# Reshaping a minibinder for a Sel1 repeat protein

A leucine juts from a helix of the target, offering an oily foothold on a surface that also carries tyrosines and charged side chains. That target is a Sel1 repeat-containing protein from Alphaproteobacteria, and its partner here is a 75-residue helical minibinder. All structures and changes in binding below come from computation, not laboratory measurement.

Target sequence: MGRKDTDLTHYVADRLAAAENGKTDAFYDLGLLYSTGQGVDRDYVQAHKWFNLAAINGLHRAAVDRGELARDMNVRDIAKAQRQAREWLARH

Starting binder: MTEREEALNYILELAKEFGVTDLTDEFIEFLINFFIEDYKEFYESEKDTGKSDEEKKEMYLYRFMFIFQLFVAMQ

Modelled complex:
């Protein structure tokens, strides 16, 4: 059973496309990608934003993970992530 | 092979891949239950995407690999 048949670049592109269509599980997956930094540069602001969008759509696990991530973030970056989530919602 | 056995095998493969040596039986049981339910929900969410069953499974294995890493870090 393997991930070898689909490269990581393809996975990232697929999740980005699904997120543009508003798929909640894609928001969560982008949160995971940015929190781990595999396939994209690690970016806790982006991770927080995507977990927040998933949580807004009702995925409770994303709210938990957002909170855990926030423990390692400063207040300025949390505010930035919250603003980016609002901007995303305004344009989609 | 049962869906639980399949999940367990992948969890152990991931633990080996990422050098994780401190998984408790309780945490493994949690991960197995999460895998089974999350995969079911993921598969349903991808039903209209044109992906084959094999492609959906491959995408899920990537998703779970990232979930595993985050959950271990939070353990």
């Amino acid at each position: 059973m393997g991930r070898k048949d689909t490269d990581l670049t393809h996975y990232v592109a697929d999740r980005l496309a699904a997120a543009e269509n508003g798929k909640t599980d894609a928001f969560y997956d982008l949160g995971l990608l940015y929190s781990t930094g595999q396939g994209v540069d690690r970016d806790y602001v982006q991770a927080h934003k995507w977990f927040n969008l998933a949580a807004i759509n009702g995925l409770h696990r994303a709210a938990v993970d957002r909170g855990e991530l926030a423990r390692d973030m400063n207040v300025r970056d949390i505010a930035k992530a919250q603003r980016q989530a609002r901007e995303w919602l305004a344009r989609h | 092979m049962t869906e639980r056995e399949e999940a367990l095998n992948y969890i152990l493969e991931l633990a080996k891949e990422f050098g994780v040596t401190d998984l408790t039986d309780e945490f493994i049981e949690f991960l197995i239950n999460f895998f089974i339910e999350d995969y079911k929900e993921f598969y349903e969410s991808e039903k209209d995407t044109g992906k084959s069953d094999e492609e959906k499974k491959e995408m899920y294995l990537y998703r779970f690999m990232f979930i595993f890493q985050l959950f271990v870090a939070m353990q």

Each mutant is built on, and compared with, the best design so far, called the template. Edits always refer to the binder.

## 1. What does p.Phe66Leu do?

Phe66, on helix 3, rests against target Leu8, Tyr11, Leu32, Leu33, Thr36 and Gln38.

Prediction: The mutant comes out ahead and becomes the template. Leu66 keeps only target Leu32, Leu33 and Gln38, while binder Phe34 gains contact with target Arg61. A smaller hydrophobic side chain may let the binder settle more comfortably.

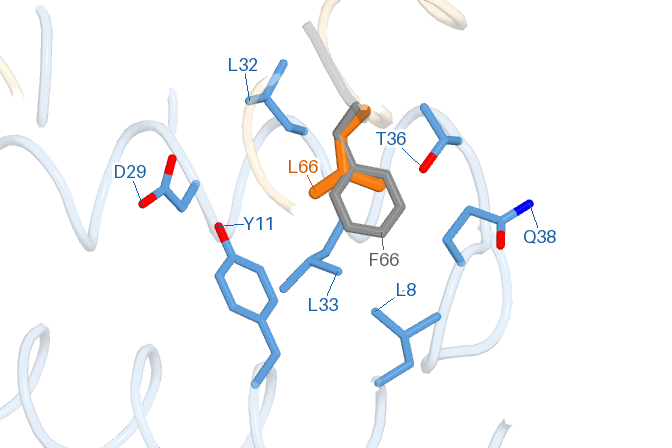
The p.Phe66Leu edit, with the old side chain gray, the new one orange and target residues, including Leu32 and Leu33, blue. These views use one predicted model apiece and draw its polar contacts as dashes; the description keeps to bonds found in a majority of the models.

## 2. How does p.Glu17Ile fare?

Glu17, on helix 1, just grazes target Arg3.

Prediction: This one falls behind. Ile17 finds no lasting partner, and binder Tyr10, Tyr62 and Met65 lose their contacts with target Arg3. A branched hydrophobic residue may suit this polar edge poorly.

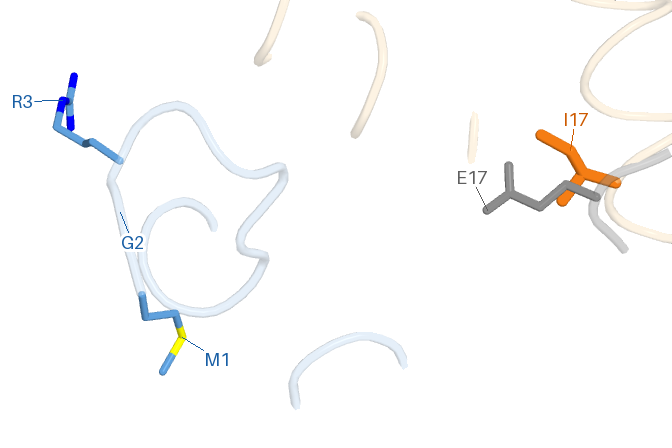
The p.Glu17Ile edit beside target Met1, Gly2 and Arg3.

## 3. What happens with p.Leu66Arg?

Leu66 lies against target Leu32, Leu33 and Gln38.

Prediction: Arginine lands far behind, and the complex cannot be modelled reliably. The likely cause is the cost of burying a charge against leucines.

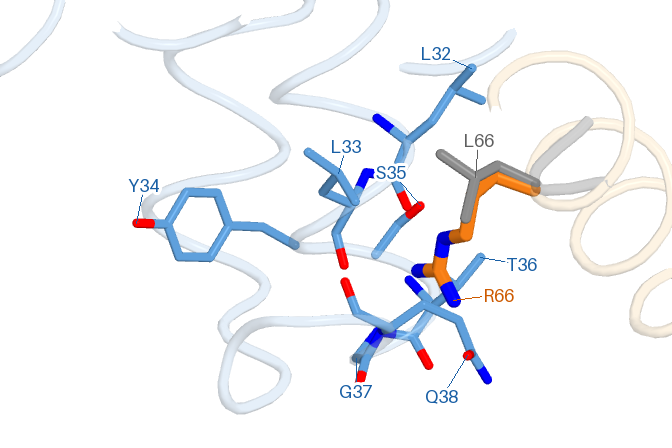
The p.Leu66Arg mutant laid onto the template's pose, near target Leu32, Leu33 and Gln38.

## 4. What about p.Glu17Asn?

The template's Glu17 makes only glancing contact with target Arg3.

Prediction: The mutant comes out behind. Asn17 holds no steady contact, and binder Tyr10 and Met65 let go of target Arg3. Polarity alone seems insufficient, so length may matter.

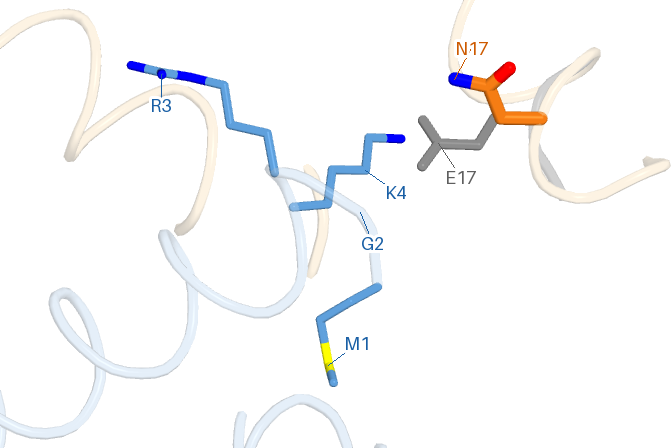
The p.Glu17Asn edit near target Arg3 and Lys4.

## 5. How does p.Gln69Leu compare?

Gln69, on helix 3, touches target Thr36 and Gln38, hydrogen bonding to the latter.

Prediction: Leucine moves ahead and is carried forward. It leans on target Gln38 without the hydrogen bond, and binder Leu66 now reaches target Tyr11. Nonpolar packing may be worth more here than a bond that water can also supply.

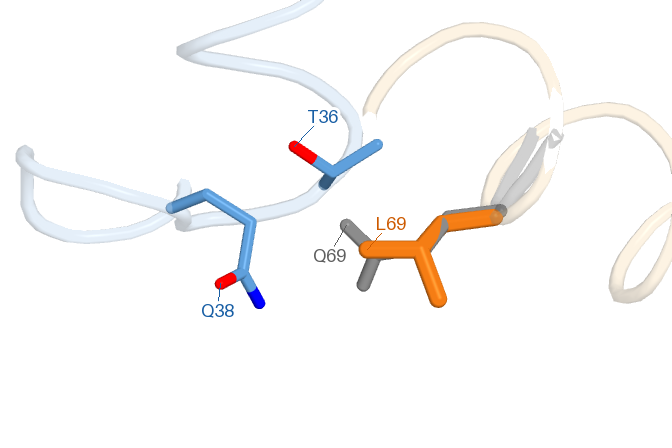
The p.Gln69Leu edit with target Thr36 and Gln38.

## 6. What does p.Phe71Lys change?

Phe71, late in helix 3, only brushes target Asp65.

Prediction: The mutant comes out ahead, giving a new template. Lys71 forms a salt bridge with target Asp65, and further bridges join binder Glu41 to target Arg61 and binder Arg63 to target Asp25. A positive charge probably suits this acidic stretch better than an aromatic ring.

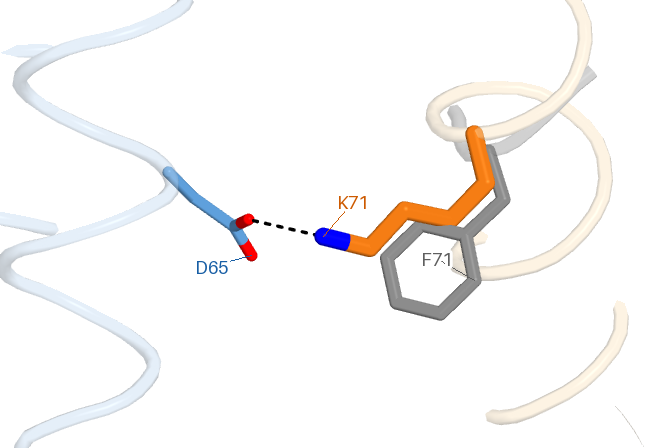
The p.Phe71Lys edit beside target Asp65.

## 7. Where does p.Glu6Phe land?

Glu6, on helix 1, touches target Met1.

Prediction: It draws about level, so the template stays. Phe6 touches the same methionine, which may be too mobile at the chain's end to reward a hydrophobic partner.

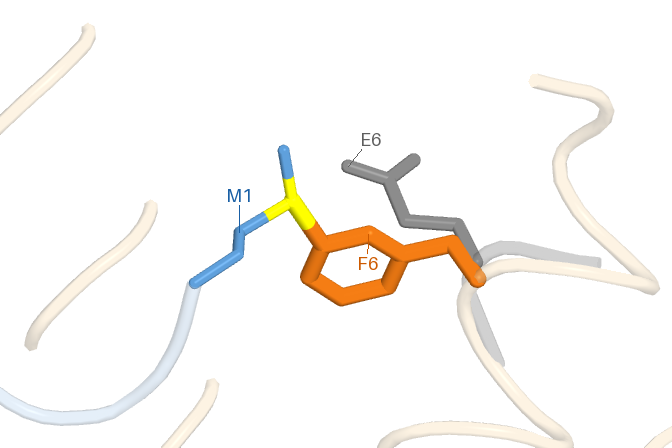
The p.Glu6Phe edit next to target Met1.

## 8. And p.Lys57Met?

Lys57 also meets target Met1, from helix 3.

Prediction: Little changes, and the edit is left aside. Met57 preserves the contact, suggesting that the charge contributes little.

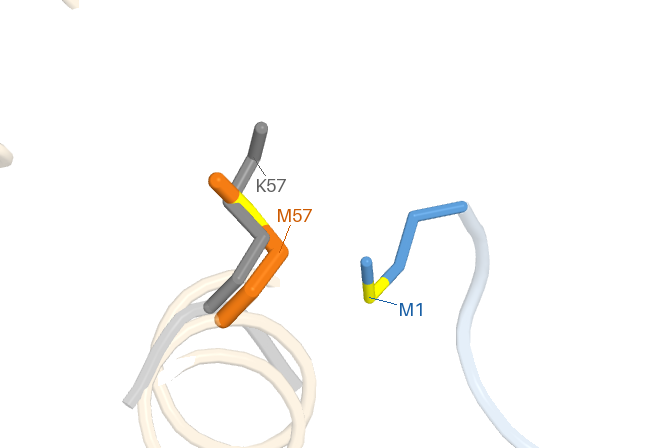
The p.Lys57Met edit with target Met1.

## 9. What comes of p.Glu17Leu + p.Phe34Met + p.Glu46Asp?

In this template, Glu17 forms a salt bridge with target Arg3. On helix 2, Phe34 rests on target Arg61 and Glu46 pairs with target Arg15.

Prediction: The trio roughly ties and is not kept. The binder shifts: Leu17 disengages, Met34 stays on target Arg61, and Asp46 sits near the similarly charged target Asp25. Binder Lys71 gains a bridge to target Glu68, so gains may offset losses.

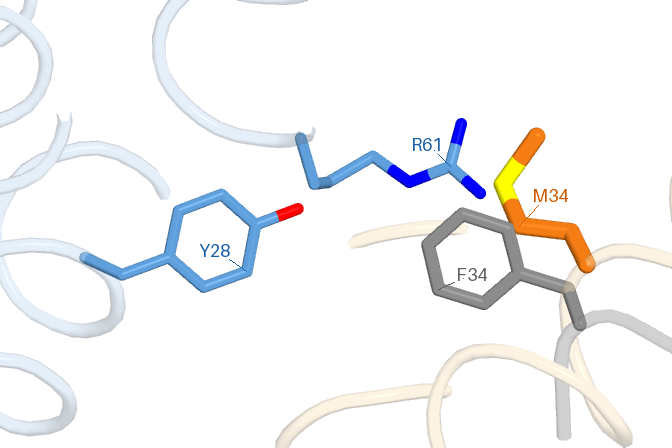
The p.Phe34Met edit near target Tyr28 and Arg61.

## 10. How does p.Asp38Gly fare?

Asp38, on helix 2, makes a salt bridge with target Arg61.

Prediction: Glycine comes out behind. That bridge disappears, as do those from binder Glu46 and Lys51 to target Arg15 and Asp14. Lost charge pairing is a plausible cause, and glycine may also loosen the helix.

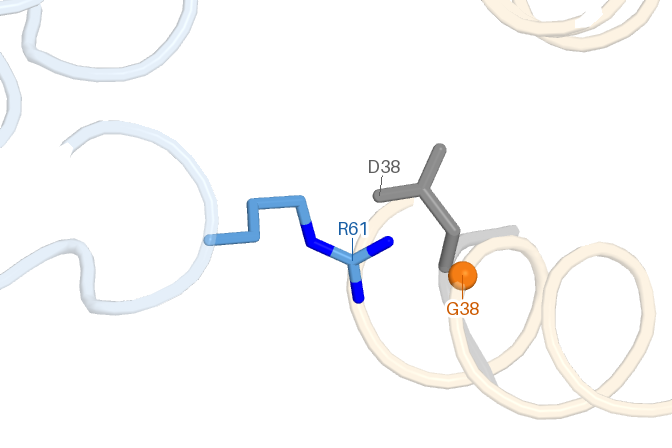
The p.Asp38Gly edit beside target Arg61.

## 11. What about p.Glu17Ile + p.Asp38Ile + p.Met65Arg?

Glu17 and Asp38 pair with target Arg3 and Arg61 respectively, while Met65 lies against that same Arg3.

Prediction: The combination trails the template. Both salt bridges go, although Ile38 still touches target Arg61, and Arg65 brings a positive charge near target Lys4. Any of the three could contribute.

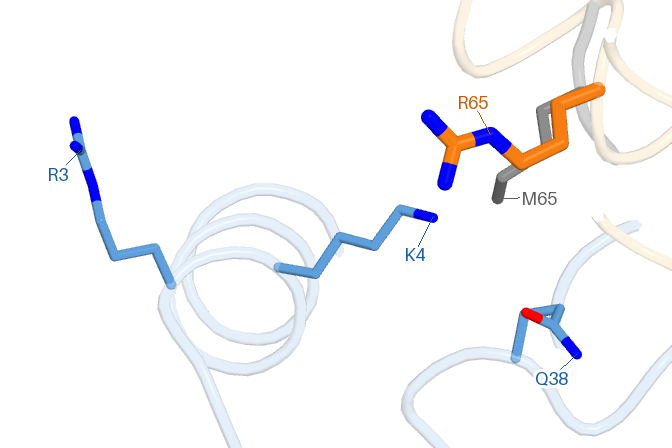
The p.Met65Arg edit among target Arg3, Lys4 and Gln38.

## 12. What does p.Glu17Gln do?

Glu17 pairs its charge with target Arg3.

Prediction: The two designs finish about even, and the template stands. Gln17 merely skims target Lys4, so the salt bridge looks dispensable, and a long polar side chain may be enough. Binder Tyr62 and Met65 lose target Arg3 here too, so such losses alone cannot explain mutants 2 and 4.

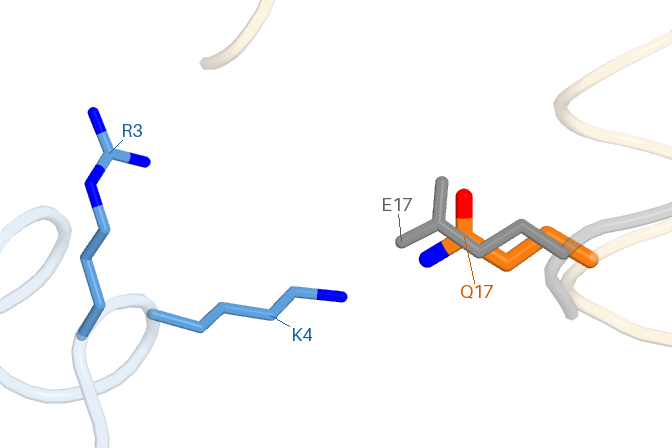
The p.Glu17Gln edit with target Arg3 and Lys4.

## 13. How does p.Asp38Trp compare?

Asp38 offers its carboxylate to target Arg61.

Prediction: Tryptophan ends up behind, despite contacting target Tyr28 and Arg61. Together with the glycine result, this suggests that added bulk cannot replace the negative charge.

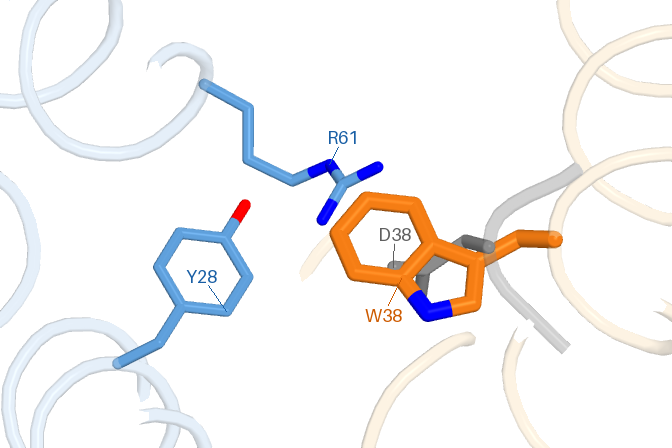
The p.Asp38Trp edit beside target Tyr28 and Arg61.

## 14. What happens with p.Leu14Tyr + p.Arg63Trp + p.Leu66Phe?

Leu14 grazes target Arg3. Arg63 bridges to target Asp25 and Asp29 and rests on Tyr28, while Leu66 meets target Tyr11, Leu32, Leu33 and Gln38.

Prediction: The mutant drops far behind, with no dependable bound arrangement. Removing arginine from its acidic partners is a reasonable suspect, but Phe66 has already ranked below leucine, and the effects cannot be separated.

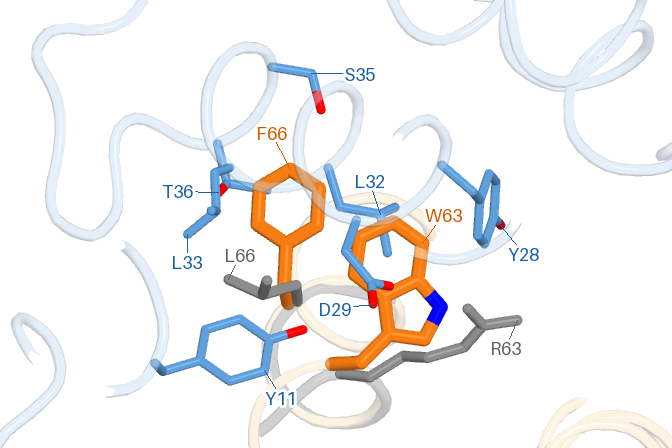
The p.Arg63Trp + p.Leu66Phe edits laid onto the template's pose, near target Tyr28, Asp29 and Leu32.

## 15. Where does p.Leu66Val + p.Leu69Gln + p.Met74Lys land?

Leu66 occupies the patch around target Leu32, binder Leu69 touches target Gln38, and Met74 lightly contacts the target's Glu68 and Leu69.

Prediction: It comes out far behind. Val66 still reaches the patch, Gln69 hydrogen bonds to target Gln38, and Lys74 bridges to target Asp65. However, binder Ile67 and Leu70 lose target Tyr28 and Asp65 respectively, hinting that the edits together seat helix 3 less well.

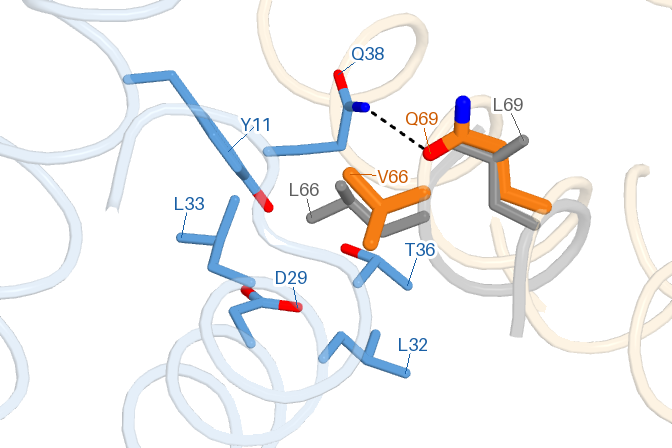
The p.Leu66Val + p.Leu69Gln edits with target Leu32, Leu33, Thr36 and Gln38.

## 16. What comes of p.Ser45Asp + p.Leu69Gln + p.Met74Arg?

Ser45 hydrogen bonds to target Asp25 and makes a backbone hydrogen bond with target Lys23. Binder Leu69 meets target Gln38, and Met74 skims the target's Glu68 and Leu69.

Prediction: These edits leave the mutant behind by a wide margin. Asp45 faces target Asp25, Gln69 stays on target Gln38, and Arg74 bonds to the backbone of target Glu68. Repulsion between the aspartates and the reversal at position 69 may both hurt.

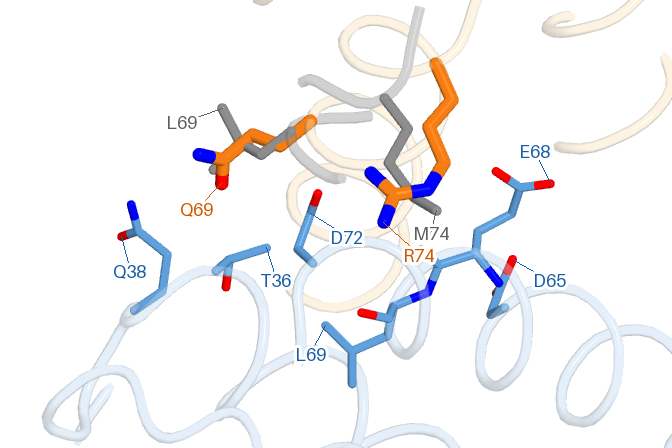
The p.Leu69Gln + p.Met74Arg edits near target Gln38, Glu68 and Asp72.

## 17. How does p.Lys56Ile + p.Tyr62Ile + p.Gln75Arg fare?

Tyr62, on helix 3, touches target Arg3, Leu8 and Tyr11 and hydrogen bonds to the backbone of target Lys4. Lys56 and Gln75 have no regular target partner.

Prediction: The mutant pulls ahead and becomes the template. Ile62 retains only target Tyr11, while Ile56 and Arg75 make no lasting contact. The contacts do not explain the gain, and no single edit can claim it.

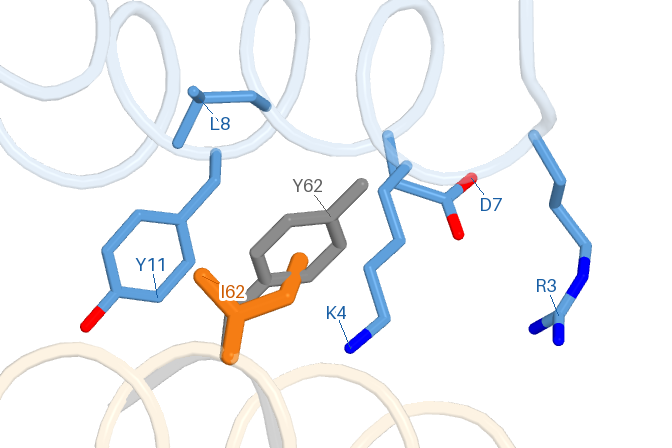
The p.Tyr62Ile edit among target Arg3, Lys4, Leu8 and Tyr11.

## 18. What does p.Met74Arg do alone?

Met74 now rests against target Glu68.

Prediction: The result is about level, so methionine stays. Arg74 keeps that contact and adds a salt bridge to target Asp72, perhaps too exposed to help. This suggests that the other edits account for mutant 16, although the template differs.

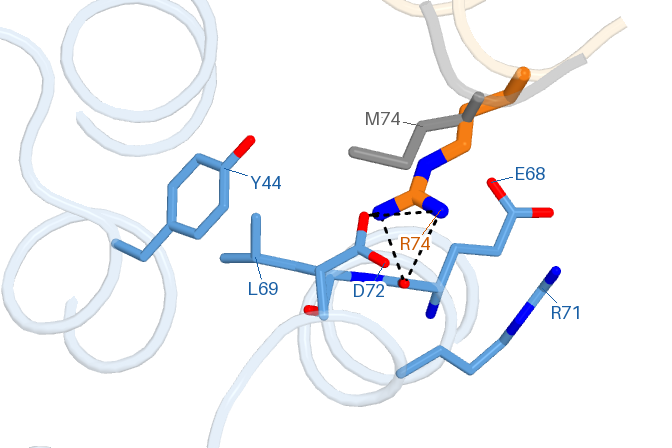
The p.Met74Arg edit beside target Glu68 and Asp72.

## What this target wants

The best design overall is mutant 17, which comes out far ahead of the start in the prediction. It carries p.Lys56Ile + p.Tyr62Ile + p.Phe66Leu + p.Gln69Leu + p.Phe71Lys + p.Gln75Arg.

Final binder: MTEREEALNYILELAKEFGVTDLTDEFIEFLINFFIEDYKEFYESEKDTGKSDEEIKEMYLIRFMLIFLLKVAMR

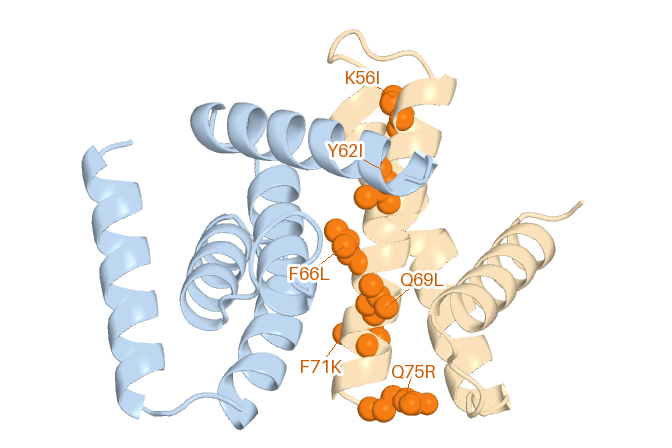
The whole final complex, with the target pale blue, the binder pale orange and side chains that differ from the start as orange spheres.

The predictions favor an aliphatic face on binder helix 3. Leucine is preferred at position 66, against target Leu32 and Leu33, and at 69, against target Gln38. Binder Met59, Ile62, Ile67 and Leu70 extend that modelled face, though none is tested alone.

Around it, they favor complementary charges: binder Asp38 for target Arg61, and binder Lys71 for target Asp65 and Glu68. Binder Arg63, facing target Asp25 and Asp29, and binder Ser45, also bonded to that Asp25, look worth keeping on the weaker evidence of combined edits. Position 17 accepts glutamate or glutamine more readily than isoleucine or asparagine.

They disfavor burying arginine at 66, removing the acid at 38 and, probably, adding one at 45. Hydrophobic partners for target Met1 or an extra salt bridge from position 74 bring no clear gain in predicted binding.